Variants of a minibinder against a halobacterial CARDB domain-containing protein

The target was a CARDB domain-containing protein from Halobacteria, and the sequence used may represent a single domain of it. The site consisted of an exposed β-strand, its flanking loops and a neighbouring hydrophobic patch. All structures and binding outcomes here were computed, with no measured affinities behind them.

Target sequence: MAGTGTPTDERCNVSFEEVTSSSVIEITQVVENNGALEVSYEANQTVNTVELTVGSQAMNTNQPVPKGTHVISIPTDQLENGSVTLRANNPENQTLAEYRINTTNCTEKG

Starting binder, 88 residues: MSDEEVRRRLLELVRRVEGEPYAFDFEVEGYPLRLELRRISKNERHLYLYFGLNVMRWIFDRRGLSDEELAEKQRRSYERFVNAYIRR

Modelled complex:
């Protein structure tokens, strides 16, 4: 019954923060939509791999990502069981940019 | 490929993986897909589903599971994802 007096936070809320300072990619929006966490980002150069990791699941791009606006998404069913990160990696699998995505109430569907 | 054939092929993957990737290609509603299972360690398995420009990965722990139980967990993850992202 904790938190009963707190107004308006029963919906899925998301925020994000840089873990590494980089201009390679920039998150522009994070939303939950129809059971998926959708992350919009701007790629400021070609990026070999973009990876969105949630618990025991990960969604990866399977080809280089060109400069421009993109979206990567992942099912929300693991959000309470792990950390959420977005990474941009070079061909040597070194992380060029990393964001931590913080979520609350994003797996409680009803 | 039908869901029943996918079930049989997932069980085959579970039984055959011995530290080497094992995979098969198929289609659902005309979309080409590939499932691949990798044995990462004694108890850790990664299932990959390749679709278009993306790949989805699940991690499974096989401790205390029969081959059939592991394959069924994989099938449920696969089916939920395919129904949400492919078969809209």
């Amino acid at each position: 019954m904790a938190g009963t007096g707190t107004p308006t936070d029963e919906r899925c809320n998301v925020s994000f923060e840089e873990v590494t300072s980089s201009s390679v990619i920039e998150i522009t929006q994070v939303v939950e939509n129809n059971g998926a966490l959708e992350v919009s980002y701007e790629a400021n150069q070609t990026v070999n791999t973009v990876e969105l990791t949630v618990g025991s699941q990960a969604m990866n791009t399977n080809q280089p990502v060109p400069k421009g606006t993109h979206v990567i998404s992942i099912p929300t069913d693991q959000l309470e069981n792990g950390s959420v990160t977005l990474r941009a990696n070079n061909p040597e699998n070194q992380t060029l940019a990393e964001y931590r995505i913080n979520t609350t109430n994003c797996t409680e569907k009803g | 490929m039908s869901d029943e054939e996918v079930r049989r092929r997932l069980l085959e993957l579970v039984r055959r993986v011995e530290g080497e990737p094992y995979a098969f290609d198929f289609e659902v509603e005309g979309y080409p897909l590939r499932l691949e299972l990798r044995r990462i360690s004694k108890n850790e398995r990664h299932l990959y589903l390749y679709f278009g420009l993306n790949v989805m990965r699940w991690i499974f722990d096989r401790r205390g599971l029969s081959d059939e139980e592991l394959a069924e967990k994989q099938r449920r993850s696969y089916e939920r994802f395919v129904n949400a992202y492919i078969r809209r």

In the starting model, the binder's fourth strand and the preceding loop ran along the target strand. Binder Leu53, Val55, Arg57 and Ile59 made backbone hydrogen bonds with target Asn62, Asn60, Ala58 and Ser56, respectively. Binder Phe51, Met56, Phe81 and Tyr85 lay against the patch around target Met59 and Pro75, while binder Arg80 formed a salt bridge with target Asp77. Each variant was compared with the parent sequence, meaning the best design up to that point.

1. N54M with Y85M greatly reduced predicted binding, and the parent sequence was kept. The variant could not be placed reliably on the target. In the parent, binder Asn54 on the fourth strand had only grazed target residues Met59 to Asn62. Binder Tyr85 on the second helix had rested on target Ala36 and Pro75 and hydrogen-bonded to Ser73. Methionine lacks both the ring and the hydroxyl, but either change could have caused the loss.

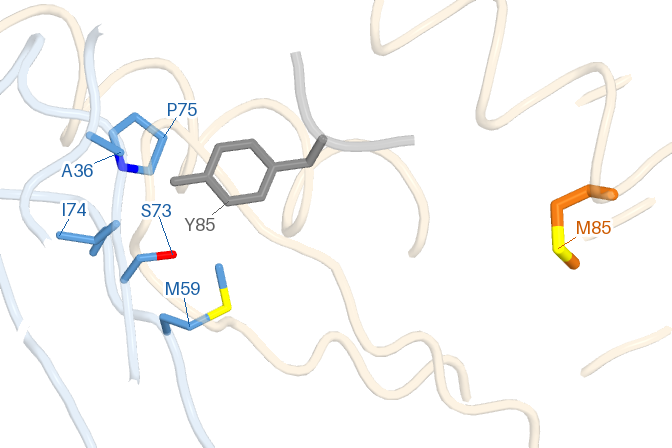
Y85M overlaid on the parent's pose, with the old side chain in gray, the new one in orange and target Ala36, Met59, Ser73, Ile74 and Pro75 in blue. These views use one predicted model apiece and draw its polar contacts as dashes; the text follows the consensus of the predictions, so the two can differ.

2. L53Y left predicted binding essentially unchanged and was not carried forward. Tyrosine in this binder loop kept leucine's backbone hydrogen bond to target Asn62 and its packing against Gln63. Elsewhere, binder Tyr85 lost its hydrogen bond to target Ser73 at no evident cost.

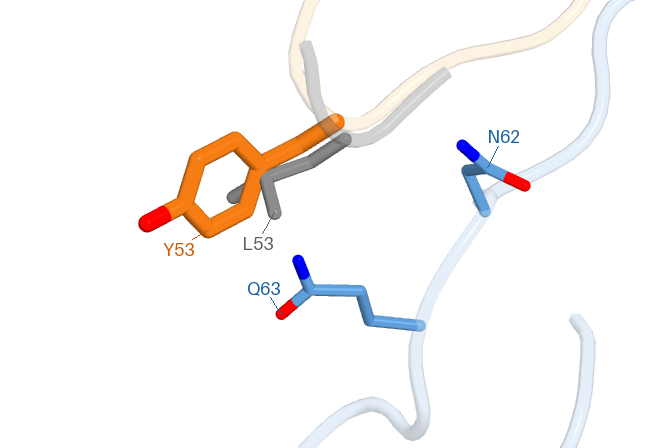
L53Y beside target Asn62 and Gln63.

3. The W58V variant was predicted to bind about as well as the parent sequence, which stayed. Valine on the fourth strand still contacted target Gln57, so that contact did not require a large ring. Binder Arg80 gained packing with target Pro75 and Thr76, and binder Ala84 with Pro75, without a net benefit.

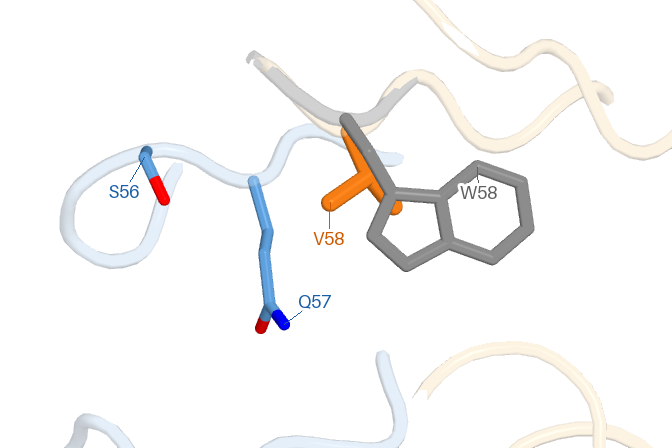
W58V with target Ser56 and Gln57.

4. R57T with I59R made little difference to predicted binding, and neither was retained. Both strand positions kept their backbone hydrogen bonds, to target Ala58 and Ser56 respectively, and the new arginine added one to the backbone of target Gly55. The tolerance was consistent with a pairing that depended mostly on main-chain atoms.

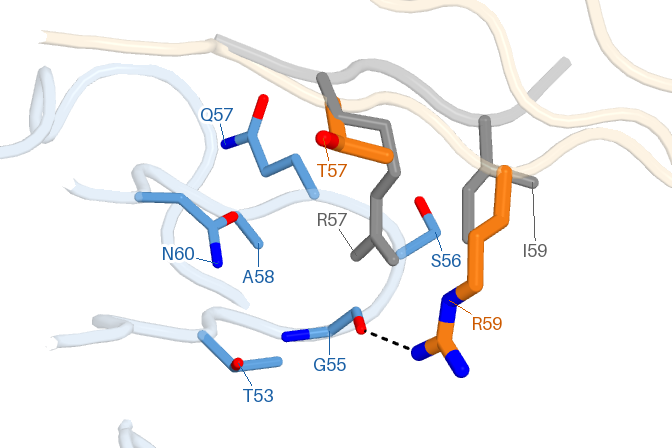
R57T and I59R near target Thr53, Gly55, Ser56, Gln57, Ala58 and Asn60.

5. N54L was predicted to diminish binding sharply and was dropped. No dependable bound arrangement emerged. Binder Asn54 had made only glancing contact with the target, so its contacts did not explain the loss. Asparagine readily adopts turn conformations, and it may have shaped the entry into the fourth strand in a way leucine could not.

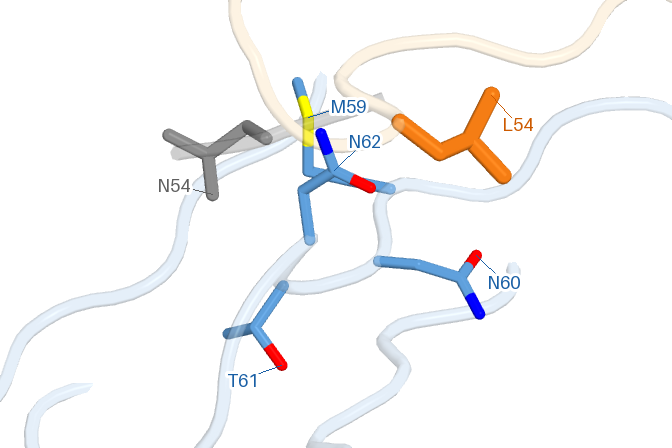
N54L overlaid on the parent's pose, with target Met59, Asn60, Thr61 and Asn62.

6. With G52I and V55I, the variant was predicted to bind far more weakly, and the parent sequence stood. The model gave no trustworthy placement. Previously, binder Gly52 had just brushed target Asn62, while binder Val55 had packed against target Asn60 and paired with its backbone. A branched residue replacing glycine could have strained the loop, although crowding at position 55 was not excluded.

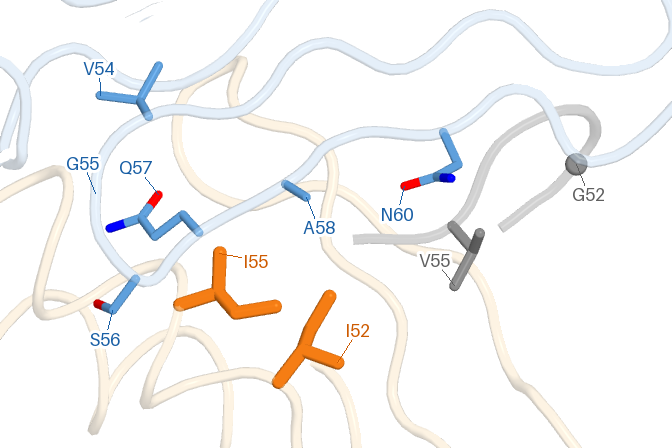
G52I and V55I overlaid on the parent's pose, with target Val54 to Ala58 and Asn60.

7. Predicted binding was about the same after R80K, which was not adopted. Lysine on the second helix still touched target Asp77 but lost arginine's salt bridge. New contacts elsewhere, including a salt bridge from binder Arg57 to target Glu51, may have compensated.

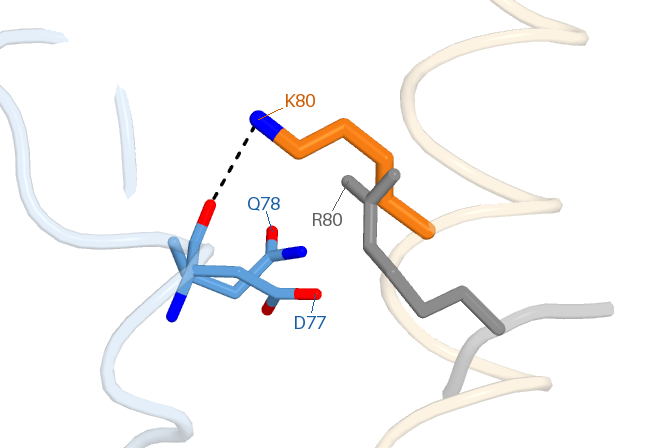
R80K near target Asp77 and Gln78.

8. F81D reduced predicted binding and was set aside. Binder Phe81 on the second helix had covered target Met59 and Pro75. Aspartate gave up that packing, hydrogen-bonded to target Gln57 and brought a negative charge close to target Asp77. Lost hydrophobic contact and charge repulsion probably outweighed the new bond.

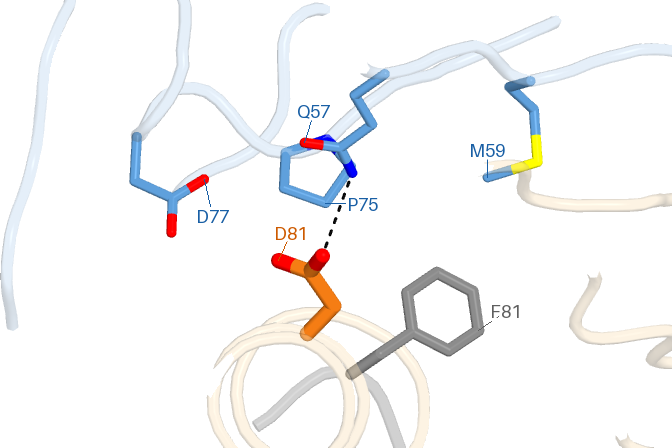
F81D among target Gln57, Met59, Pro75 and Asp77.

9. L53Q had no appreciable effect on predicted binding, so leucine stayed. Glutamine lost the packing against target Gln63 but preserved the backbone hydrogen bond to Asn62. Together with L53Y, this suggested that the backbone mattered more here than the choice of neutral side chain.

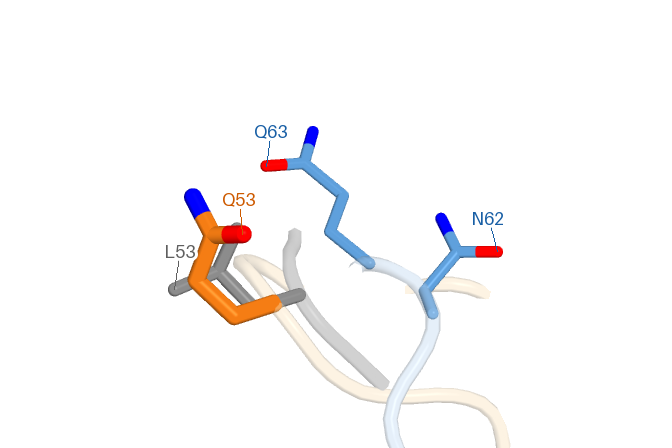
L53Q beside target Asn62 and Gln63.

10. Y22V with W58I improved predicted binding, and this variant became the parent sequence. Binder position 22, on the first strand, had no persistent target contact before or after. Isoleucine at position 58 met target Gln57, as tryptophan had. Binder Arg80 and Ala84 gained packing with target Thr76 and Pro75, respectively, but the same gains had brought no benefit with W58V. The contacts therefore left the improvement unexplained, and neither change could be credited alone.

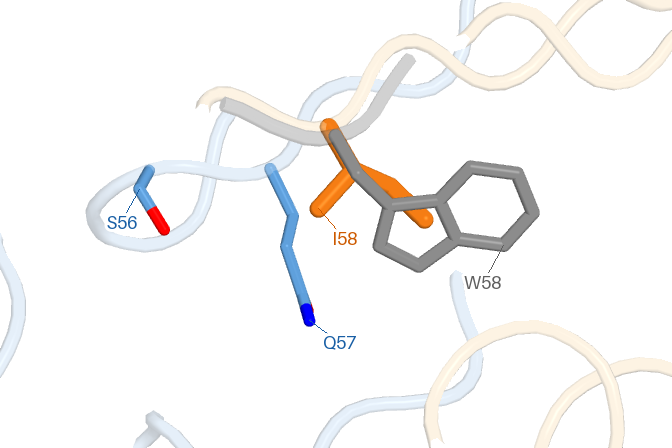
W58I with target Ser56 and Gln57.

11. The variant carrying L53D and R80K was predicted to bind more weakly and was not kept. Binder Asp53 retained the backbone bond to target Asn62 and exchanged packing against Gln63 for a hydrogen bond. Binder Lys80 held the salt bridge to target Asp77, but lost arginine's second bridge to Glu108 and its packing along Pro75 to Asp77. R80K alone had been neutral, which cast suspicion on the aspartate, although arginine had made fewer contacts in that earlier parent.

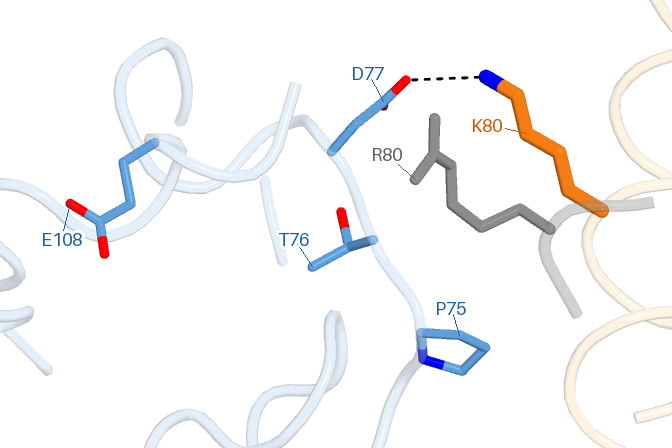
R80K with target Pro75, Thr76, Asp77 and Glu108.

12. L53P with F81P was predicted to diminish binding greatly, and both were discarded. Binder Pro53 kept the backbone bond to target Asn62 but lost Gln63, while binder Pro81 touched target Pro75 but no longer Met59. Neighbouring binder residues gained contacts with target Asn62, evidently too little to compensate. Proline may have distorted the second helix or restricted the loop, and the two effects could not be separated.

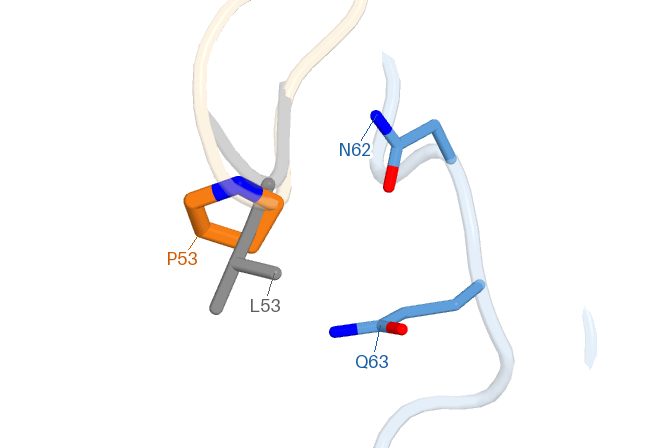
L53P beside target Asn62 and Gln63.

13. I58Y was predicted to boost binding and entered the parent sequence. Tyrosine lay against target Gln57, as isoleucine had, and its flat ring and polar tip may have suited the glutamine amide better. Binder Met56 shifted from target Gln57 to Ala58, and binder Tyr85 gained target Met59, while binder Arg80 and Ala84 each lost some packing. The benefit could thus also have come from a resettling of the interface.

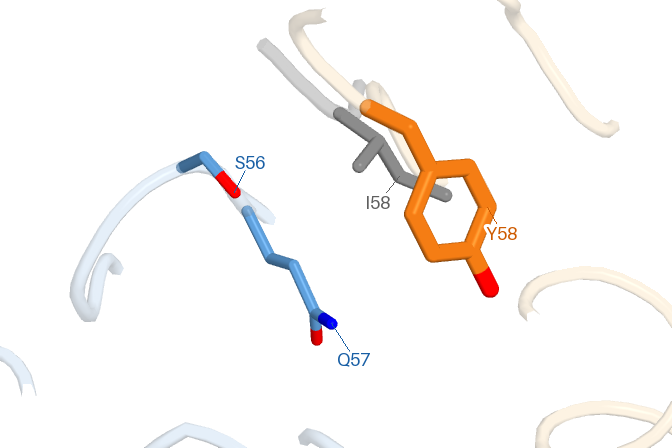
I58Y with target Ser56 and Gln57.

14. M56T strongly reduced predicted binding, so methionine was retained. From the fourth strand, binder Met56 had reached target Ala58, Met59, Ile74 and Pro75, whereas threonine reached only Ile74. The short, polar side chain apparently could not fill the hydrophobic patch that the long, flexible one had spanned.

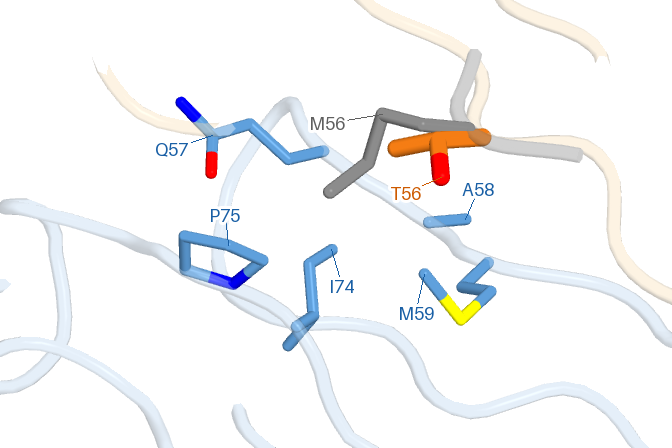
M56T among target Gln57, Ala58, Met59, Ile74 and Pro75.

15. R88K left predicted binding roughly unchanged and was not taken forward. The binder's terminal arginine had rested against target Asn34, which lysine scarcely reached. Binder Tyr85 also lost its packing with target Ser73 and its bond to that residue's backbone. These contacts appeared to contribute little.

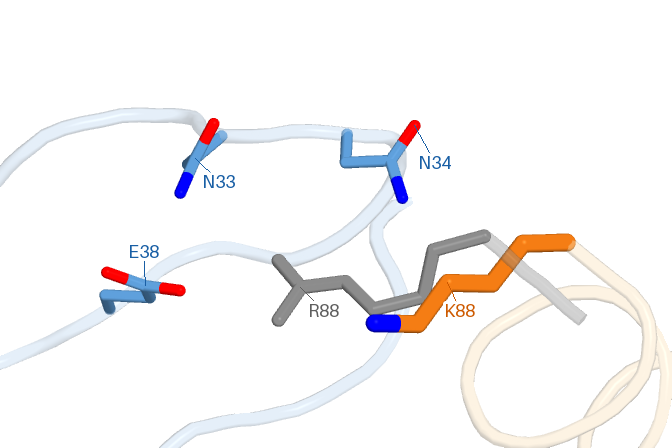
R88K near target Asn33, Asn34 and Glu38.

16. Combining L53Y and Y58I gave a variant predicted to bind much more weakly, and the parent sequence was kept. Both positions retained their target partners. Elsewhere, amid some gains in packing, binder Met56 lost target Ala58, and binder Tyr85 lost packing with target Ser73 and a bond to the Ile74 backbone. Undoing the favorable I58Y probably contributed, but L53Y, though neutral earlier, may have added to the loss in this background.

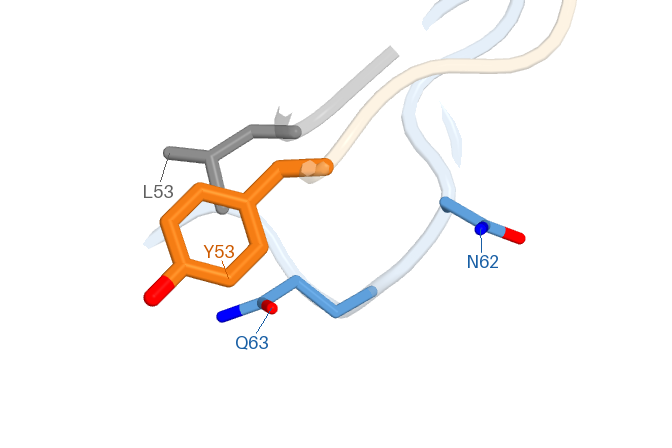
L53Y with target Asn62 and Gln63.

17. The A84V variant was predicted to bind more tightly and became the parent sequence. Alanine on the second helix had only skimmed target Asn34 and Gly35, whereas valine packed against Gly35. Glycine leaves its backbone accessible, and the larger binder side chain plausibly closed a small gap there. Binder Tyr85 lost its packing with target Ser73 without cancelling the gain.

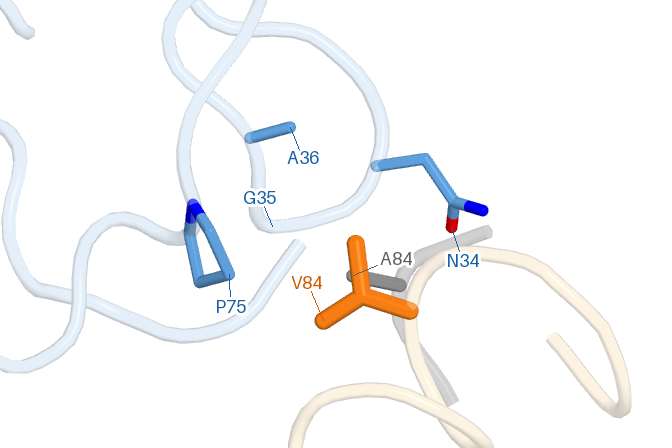
A84V with target Asn34, Gly35, Ala36 and Pro75.

18. R57P severely reduced predicted binding and was rejected. No reliable complex was obtained. Binder Arg57 had paired with the backbone of target Ala58, an interaction that threonine preserved in variant 4. Proline has no amide hydrogen and fits poorly within a β-strand, so it probably disrupted that pairing.

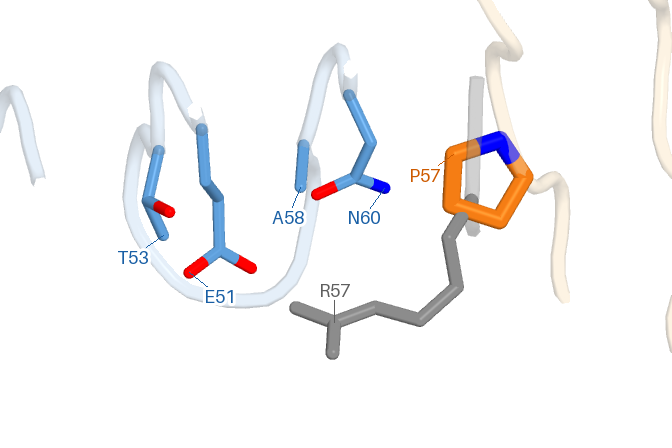
R57P overlaid on the parent's pose, with target Glu51, Thr53, Ala58 and Asn60.

The best design overall was variant 17, which differed from the start by Y22V, W58Y and A84V. It was predicted to bind far more tightly than the starting binder, and its interface was modelled with confidence.

Final binder: MSDEEVRRRLLELVRRVEGEPVAFDFEVEGYPLRLELRRISKNERHLYLYFGLNVMRYIFDRRGLSDEELAEKQRRSYERFVNVYIRR

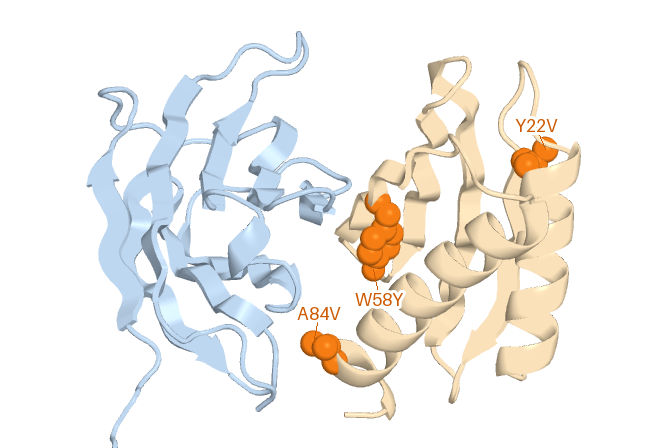
The whole final complex, with the target in pale blue, the binder in pale orange and the side chains that differ from the start as orange spheres.

Against this target, the predictions favored a binder whose positions 53, 55, 57 and 59 paired with the target backbone from Asn62 to Ser56. Side chains at 53, 57 and 59 tolerated some variation, while Asn54 was best preserved and, less certainly, Gly52. Binder position 56 favored a long hydrophobic side chain reaching target Met59 and Pro75, and position 58 did best with tyrosine against target Gln57. On the binder helix, the favored arrangement had valine at 84 against target Gly35 and a basic residue at 80 near target Asp77. It also retained Tyr85, which was never changed alone, and Phe81, although that ring was not among the final model's steady contacts. The predictions argued against proline in the pairing strand and probably the helix, leucine at 54, a short polar residue at 56, and a negative charge at 81 beside target Asp77.